Q: What is the target, and where does the binder sit?

A: It is a bacterial protein containing a transglycosylase SLT domain. A 67-residue minibinder lies against one of its helices and the neighbouring loops. Nothing here is measured: structures and effects on binding are all computed.

Q: This is the target sequence: MGLKQTNKVRRELDLEPVDHVIRPGVPNVVGGQIGRWIAMAQTILKRRGVPLSKMNAHDIAILIRHESGGNPKAVNNWDSNAAAGTPSKGLMQTIGPTFNAYKLPGHGHILNPVDNIIAGVRYAIARYGSISNVPGVRAVKAGRPYVGY

This is the starting binder: QRPGEMTSAQAVEILDELLDEHPELMSAFENDDEEASPAENAERERKFEALMALVDERHAARLRAAQ

Backbone model:
């Protein structure tokens, strides 16, 4: 997806435009600020015993782009989660109960970019075995529309 | 791949090195208080960017040494 199409989608969602996009390319290569947040989350998780093979950086970036557009302060106030009082929040769009179940000690701020990725990745590994197995990731890599977690 | 762009594996390797050299940096990025103030979280973010500047510097040094 090119820059023009990315900004068209962002306009439809009332999001600010971006100056560039992280393109799918060489696996495990993610640049920019999103890449730095992912690398820190991977480092923290790796030091806690999570294999890097379960948390591919490119695939995490796919989730982040489709869930929040890379906005660590994103809050979804418009769906049934929000109506139930548990809006999805942050880069990985976790709801509060999921975040609290999967956060690590010392990483308890749902809108902190690294803390949110940590919880979302741990959830995805627990449910699907790896980030690469998440339905939305598999769909995008097969050229299909994103379908979430 | 963009010129000068670090792979995720390279970034993790450098972060591991820096955290091993400076173990106190991990506590600067941790907060066990679920109600941590916005100011406390903003300080964590500023320290994170400082850490990434060190990562960028070490990556650049590795590129120079490989030439």
């Amino acid at each position: 997806m090119g820059l023009k199409q990315t900004n068209k989608v962002r306009r439809e969602l009332d999001l600010e435009p971006v100056d560039h996009v992280i393109r799918p390319g060489v696996p495990n290569v993610v640049g920019g600020q999103i890449g730095r947040w992912i690398a820190m989350a991977q480092t923290i998780l790796k030091r806690r015993g999570v294999p890097l093979s379960k948390m591919n950086a490119h695939d995490i970036a796919i989730l982040i782009r489709h869930e929040s557009g890379g906005n660590p302060k994103a809050v979804n106030n418009w769906d049934s989660n929000a109506a139930a009082g548990t809006p999805s929040k942050g880069l990985m769009q976790t709801i509060g109960p999921t975040f609290n179940a999967y956060k690590l000690p010392g990483h308890g701020h749902i809108l902190n970019p690294v803390d949110n990725i940590i919880a979302g990745v741990r959830y995805a590994i627990a449910r699907y075995g790896s980030i690469s197995n998440v339905p939305g990731v598999r769909a995008v890599k097969a050229g299909r529309p994103y379908v979430g977690y | 791949q963009r010129p000068g762009e670090m792979t995720s594996a390279q970034a993790v390797e450098i972060l591991d090195e820096l955290l091993d050299e400076h173990p106190e940096l991990m506590s600067a990025f941790e907060n066990d208080d679920e109600e941590a103030s916005p100011a406390e979280n903003a300080e964590r973010e500023r320290k994170f960017e400082a850490l990434m500047a060190l990562v960028d510097e070490r990556h650049a040094a590795r590129l120079r040494a490989a030439q």

What holds them together?

A: From the binder's first helix, V12 and L15 rest on target A39 and its neighbours, while D16 and D20 pair with target R47. Binder F29, in the connecting loop, and F48 and L51, in the second helix, gather around target M40.

Q: The first trial is R2→E, near the binder's N-terminus, where the arginine has no lasting target contact. What happens?

A: Predicted affinity is essentially unchanged. The glutamate finds no partner either. The starting design remains the incumbent, which only an improvement replaces.

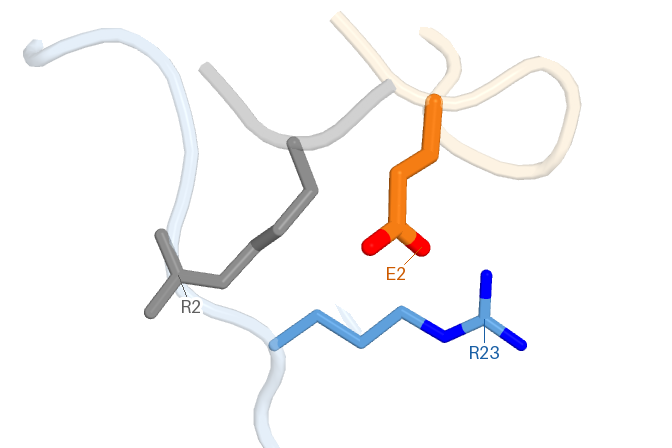
Binder R2→E is shown with target R23, with the old side chain gray, the new one orange and the target blue. These views use one predicted model apiece and draw its polar contacts as dashes; the text goes by what most predictions agree on, which may be fewer bonds.

Q: Loop residue F29 leans on target M40. What about F29→I?

A: It ties with the incumbent. Isoleucine only grazes target M40 and I44, and binder F48 loses target R36 and W37. New hydrogen bonds from binder E30 and R44 to target H107 may compensate.

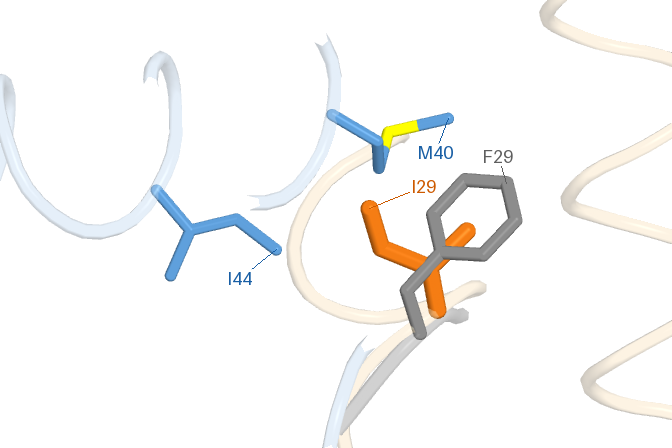
Binder F29→I is shown with target M40 and I44.

Q: And F29→Y, at the same contact?

A: This is predicted to stabilize the complex and becomes the incumbent. Tyrosine keeps target M40 and adds H107, while binder M26 also reaches that methionine. A ring with a polar tip plausibly suits this border between nonpolar and polar surface.

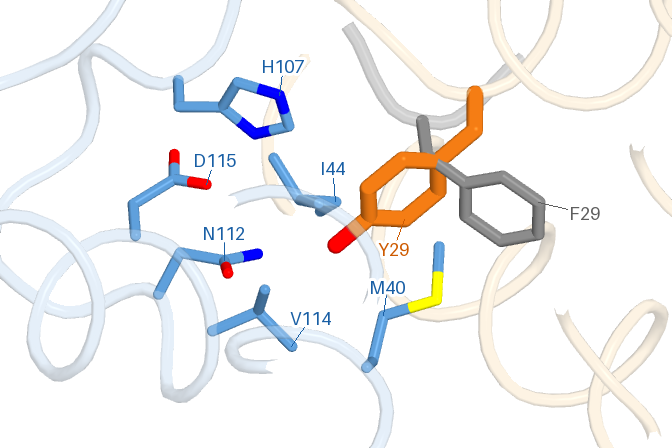
Binder F29→Y appears among target M40, I44, H107 and N112.

Q: In the first helix, D16 forms salt bridges with target K46 and R47. What does D16→E do?

A: It is expected neither to help nor to hurt. The longer acid lies along target K46 and pairs with it alone, which apparently serves as well.

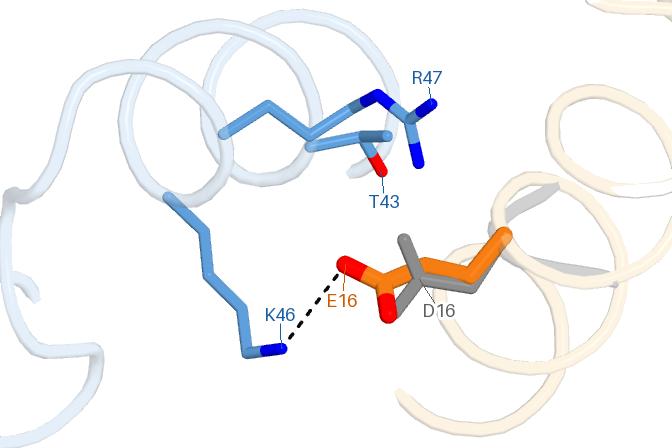
Binder D16→E is drawn with target T43, K46 and R47.

Q: In the second helix, D56 pairs with target R36. How does D56→E fare?

A: Predicted affinity holds steady, probably because glutamate preserves that salt bridge.

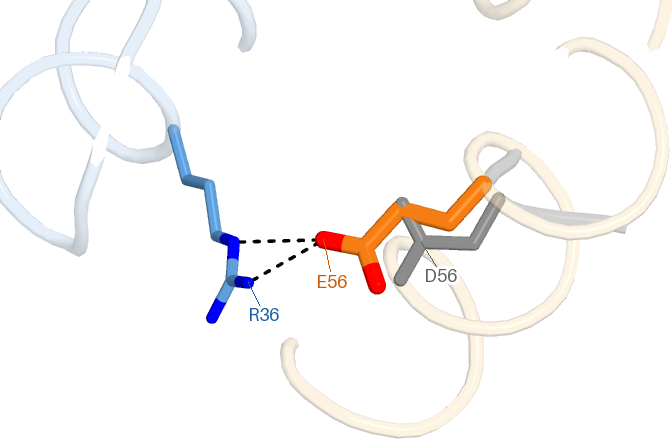
Binder D56→E is shown beside target R36.

Q: L19, in the first helix, rests against target R47. What follows from L19→W?

A: The variant is predicted to bind more weakly. Tryptophan spreads over target M40, T43, I44 and R47, but the binder shifts and its M26 loses target M40 and I44. The bulky ring may be displacing useful packing.

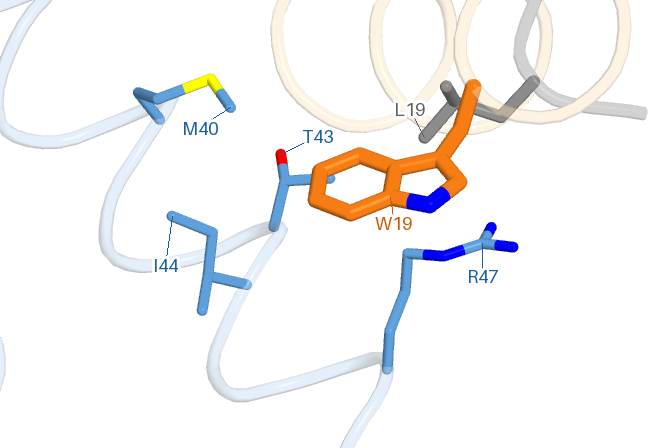
Binder L19→W appears with target M40, T43, I44 and R47.

Q: On that helix, V12 touches target A39 and Q42. What about V12→T?

A: The two are level by the score. The binder moves, yet threonine keeps both contacts, likely because it is shaped much like valine.

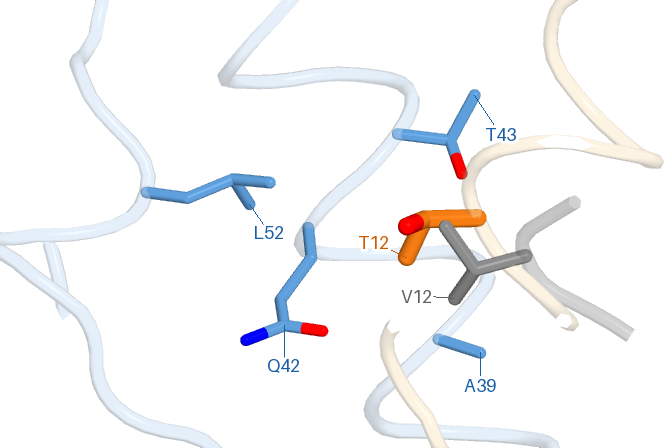
Binder V12→T is drawn with target A39, Q42, T43 and L52.

Q: The next trial combines Y29→L and F48→Q. The tyrosine touches target M40 and H107, and the phenylalanine target R36, W37, M40 and V114. What is the result?

A: Predicted affinity is about the same. Leucine meets target M40 and I44 and makes a backbone hydrogen bond to H107. Glutamine retains target M40 and V114 and hydrogen-bonds to N112. The binder settles differently, so gains and losses may cancel.

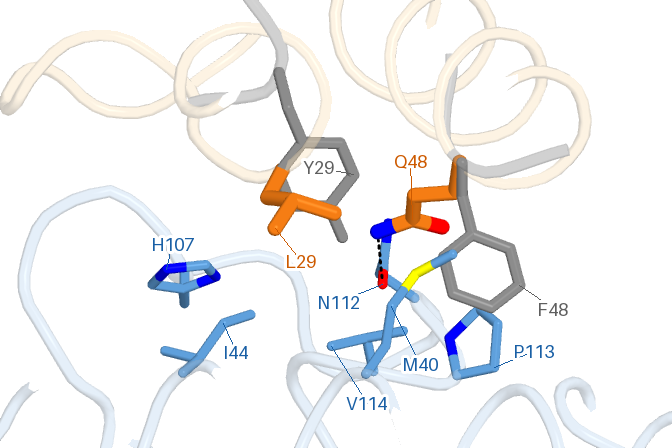
Binder Y29→L and F48→Q appear with target M40, I44, H107, N112 and V114.

Q: Loop residue N31 shares a backbone hydrogen bond with target G106, and R44, in the second helix, pairs with target D115. What about N31→L with R44→N?

A: Together they are predicted to destabilize the complex severely. Leucine touches target P113, asparagine has no steady partner, and the shifted binder's M26 and L51 leave target M40. Losing both polar links with little in return may be the cause, though neither mutation can be blamed alone.

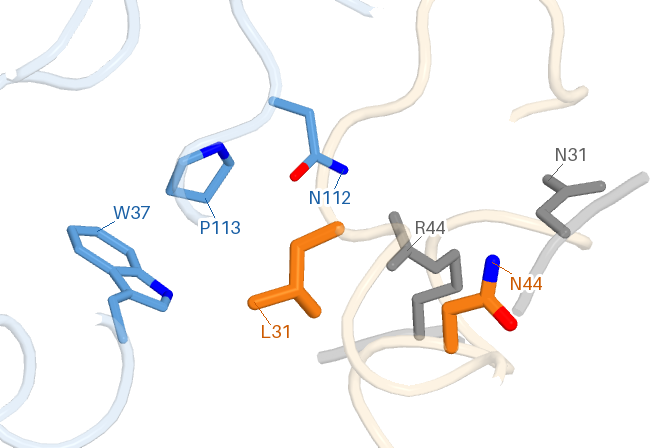
Binder N31→L and R44→N are shown with target W37, N112 and P113.

Q: What does Y29→L do by itself, replacing the ring on target M40 and H107?

A: It roughly matches the incumbent, so tyrosine stays. Leucine merely brushes target G106 and H107, while in a shifted pose binder M52 reaches target M40. Rearrangement may cover the loss, so the ring's contacts cannot fully explain tyrosine's earlier gain.

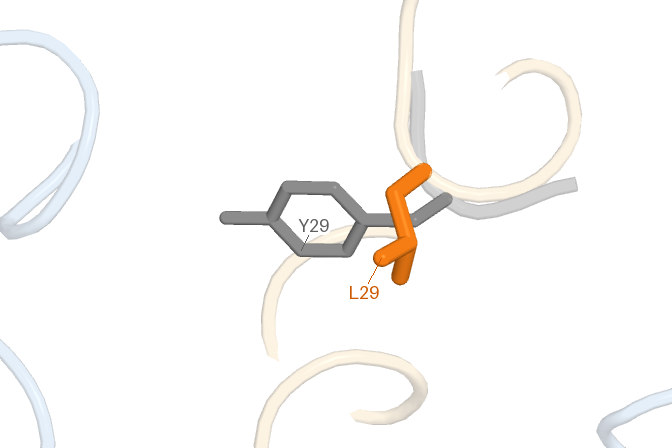
Binder Y29→L is shown with no target residue near enough to draw.

Q: And R44→W, replacing the salt bridge to target D115?

A: Predicted affinity is higher, and the mutation joins Y29 in the incumbent. Tryptophan lies on target N112, P113 and V114. The binder shifts, and its Y29 leaves target M40, meets target H109 and takes over from binder N31 the backbone bond to target G106. A broad ring seems to suit this proline and valine patch, and the salt bridge appears dispensable.

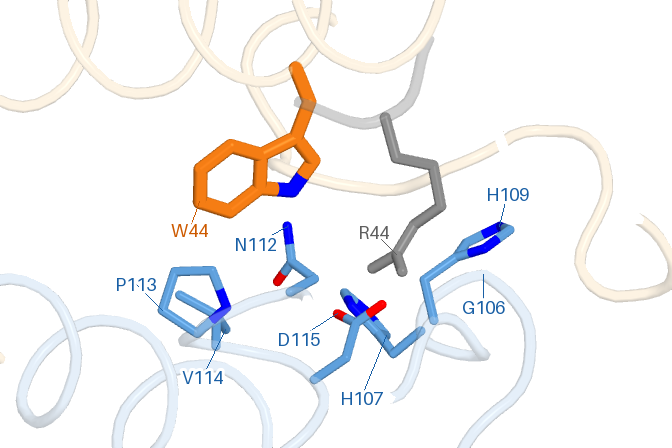
Binder R44→W appears with target N112, P113, V114 and D115.

Q: A61, late in the second helix, has no regular target contact. Does A61→E matter?

A: No change in binding is expected, presumably because glutamate also stays clear of the target.

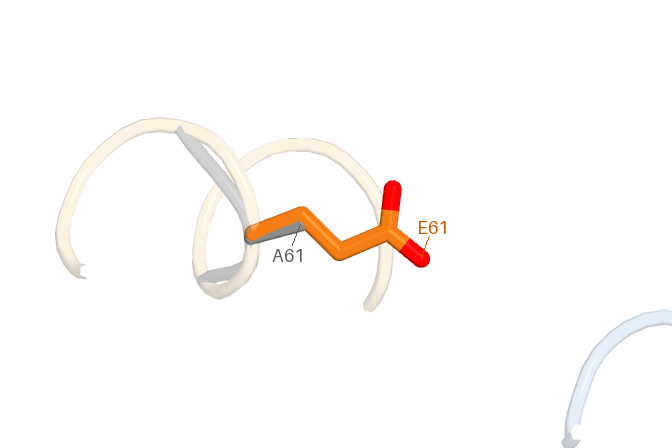
Binder A61→E is shown with no target residue within drawing range.

Q: Loop residue A36 sits against target H109. How about A36→E?

A: It is expected to hurt. Glutamate keeps that contact and adds a hydrogen bond to the backbone of target N112 as the pose shifts. The contacts do not explain the loss, though partly burying a charge could be costly.

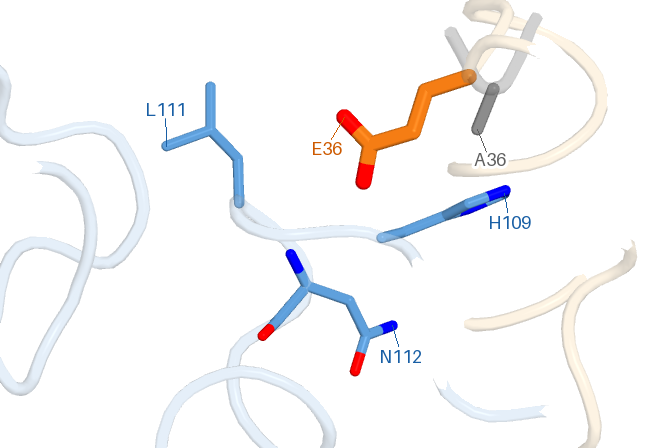
Binder A36→E is drawn with target H109, L111 and N112.

Q: Loop residue S27 skims target M40 and H107, and M52, in the second helix, touches target R36. What comes of S27→P with M52→F?

A: The pair is predicted to bind more tightly, and both are carried forward. Proline settles on target M40, and phenylalanine spans target R36 and M40, although binder L19 loses its contact with that methionine. Better nonpolar cover or a stiffer loop may contribute, but the credit cannot be divided.

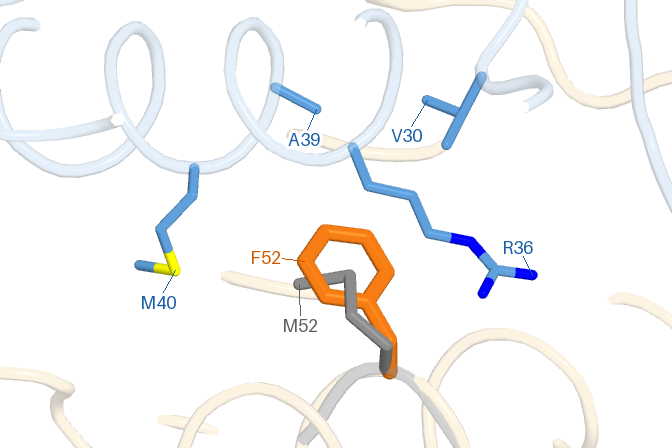
Binder M52→F is shown with target V30, R36, A39 and M40.

Q: F52 now covers target R36 and M40, and E57, on the same helix, pairs with target R10. What about F52→Y with E57→P?

A: Predicted affinity is far lower. Tyrosine touches target R36 and A39, proline meets target M1 and V26, and the salt bridge is gone. The binder moves, pulling its L15 off target A39, M40 and T43. Proline may distort the helix, or the hydroxyl may fit poorly near target M40; this trial cannot separate them.

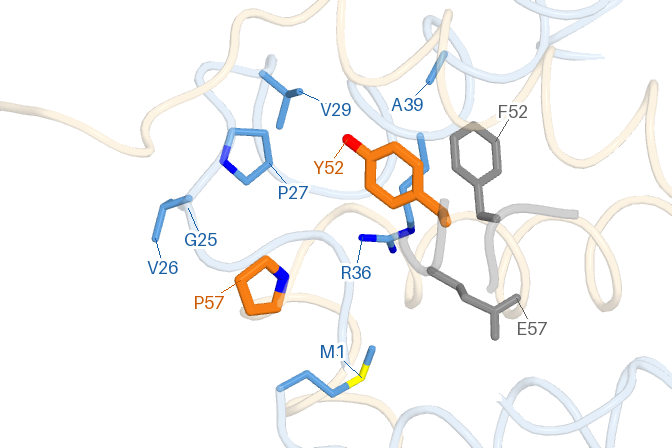
Binder F52→Y and E57→P appear with target M1, V26, R36 and A39.

Q: Binder L15, in the first helix, lies on target A39, M40 and T43. What if L15→I accompanies F52→I, replacing the ring on target R36 and M40?

A: The result is comparable by the score. Binder I15 keeps the same partners, while I52 holds only target R36. In this combination, at least, the ring seems unnecessary.

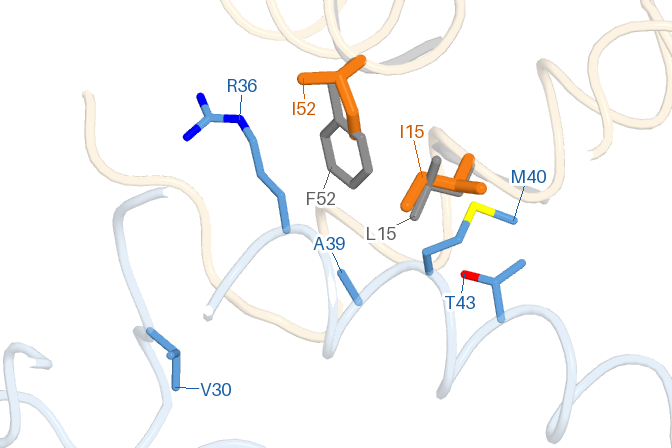
Binder L15→I and F52→I are drawn with target R36, A39, M40 and T43.

Q: M6, ahead of the first helix, bonds backbone to backbone with target V30, and E49, in the second, grazes target M1. What do M6→L and E49→G do?

A: Predicted stability hardly moves. Leucine rests on target V30 and keeps the bond, which needs no particular side chain. Glycine makes no contact, but there is probably little to lose there.

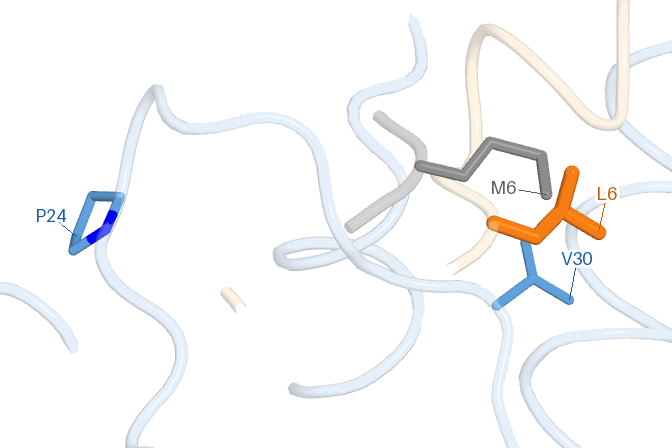
Binder M6→L is shown with target P24 and V30.

Q: Loop residue L25 touches target L13. What about L25→G?

A: It is predicted to be neutral. The contact disappears, suggesting that it contributes little.

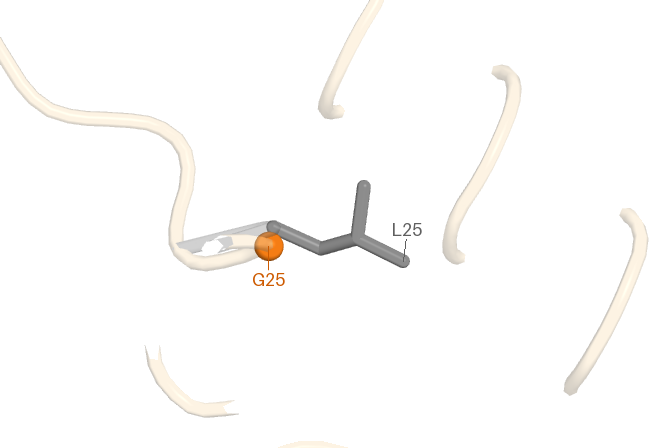
Binder L25→G appears with no target residue close enough to include.

Q: R46, in the binder's second helix, just reaches target E12. And R46→K?

A: Expected binding is much the same. Lysine keeps the charge and gives up a contact that is likely marginal.

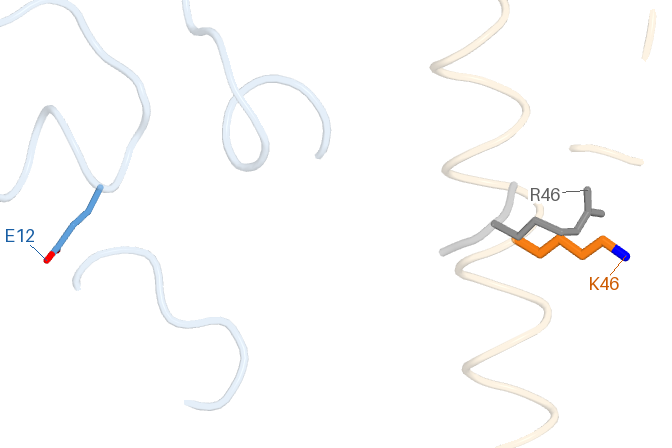
Binder R46→K is drawn with target E12.

Q: Which design is best overall?

A: The one carrying F29→Y, R44→W, S27→P and M52→F. It is far superior to the start by the score, and its interface is modelled with confidence. Its sequence is: QRPGEMTSAQAVEILDELLDEHPELMPAYENDDEEASPAENAEWERKFEALFALVDERHAARLRAAQ

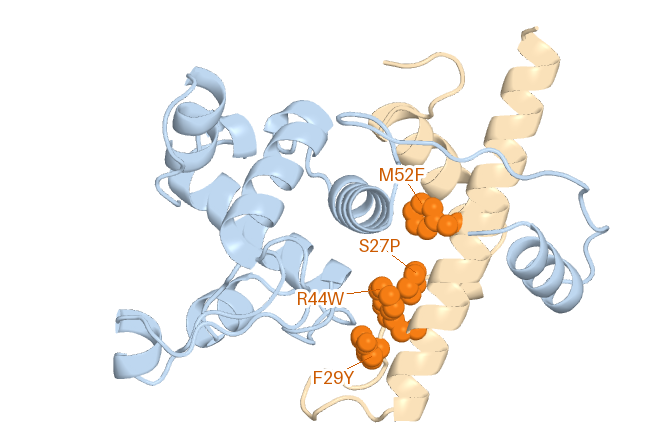
The whole complex shows the target in pale blue and the binder in pale orange, with the mutated side chains as orange spheres.

Q: What does this target want from a binder?

A: The predictions favor nonpolar cover around target M40, supplied by binder L15, P27, F48, L51 and F52, with some latitude in the exact side chains. They favor tryptophan at binder position 44, against target N112 and V114, and tyrosine at 29, whose backbone bonds to target G106, although leucine does about as well there in an earlier incumbent. Acids at binder positions 16, 20, 56 and 57 complement target K46, R47, R36 and R10.

They disfavor tryptophan at binder position 19 and glutamate at 36, despite the added contacts, and most strongly the pairs N31→L with R44→N and F52→Y with E57→P. Both pairs pull other binder residues off target M40, so a mutation is best judged by what it does to the whole interface.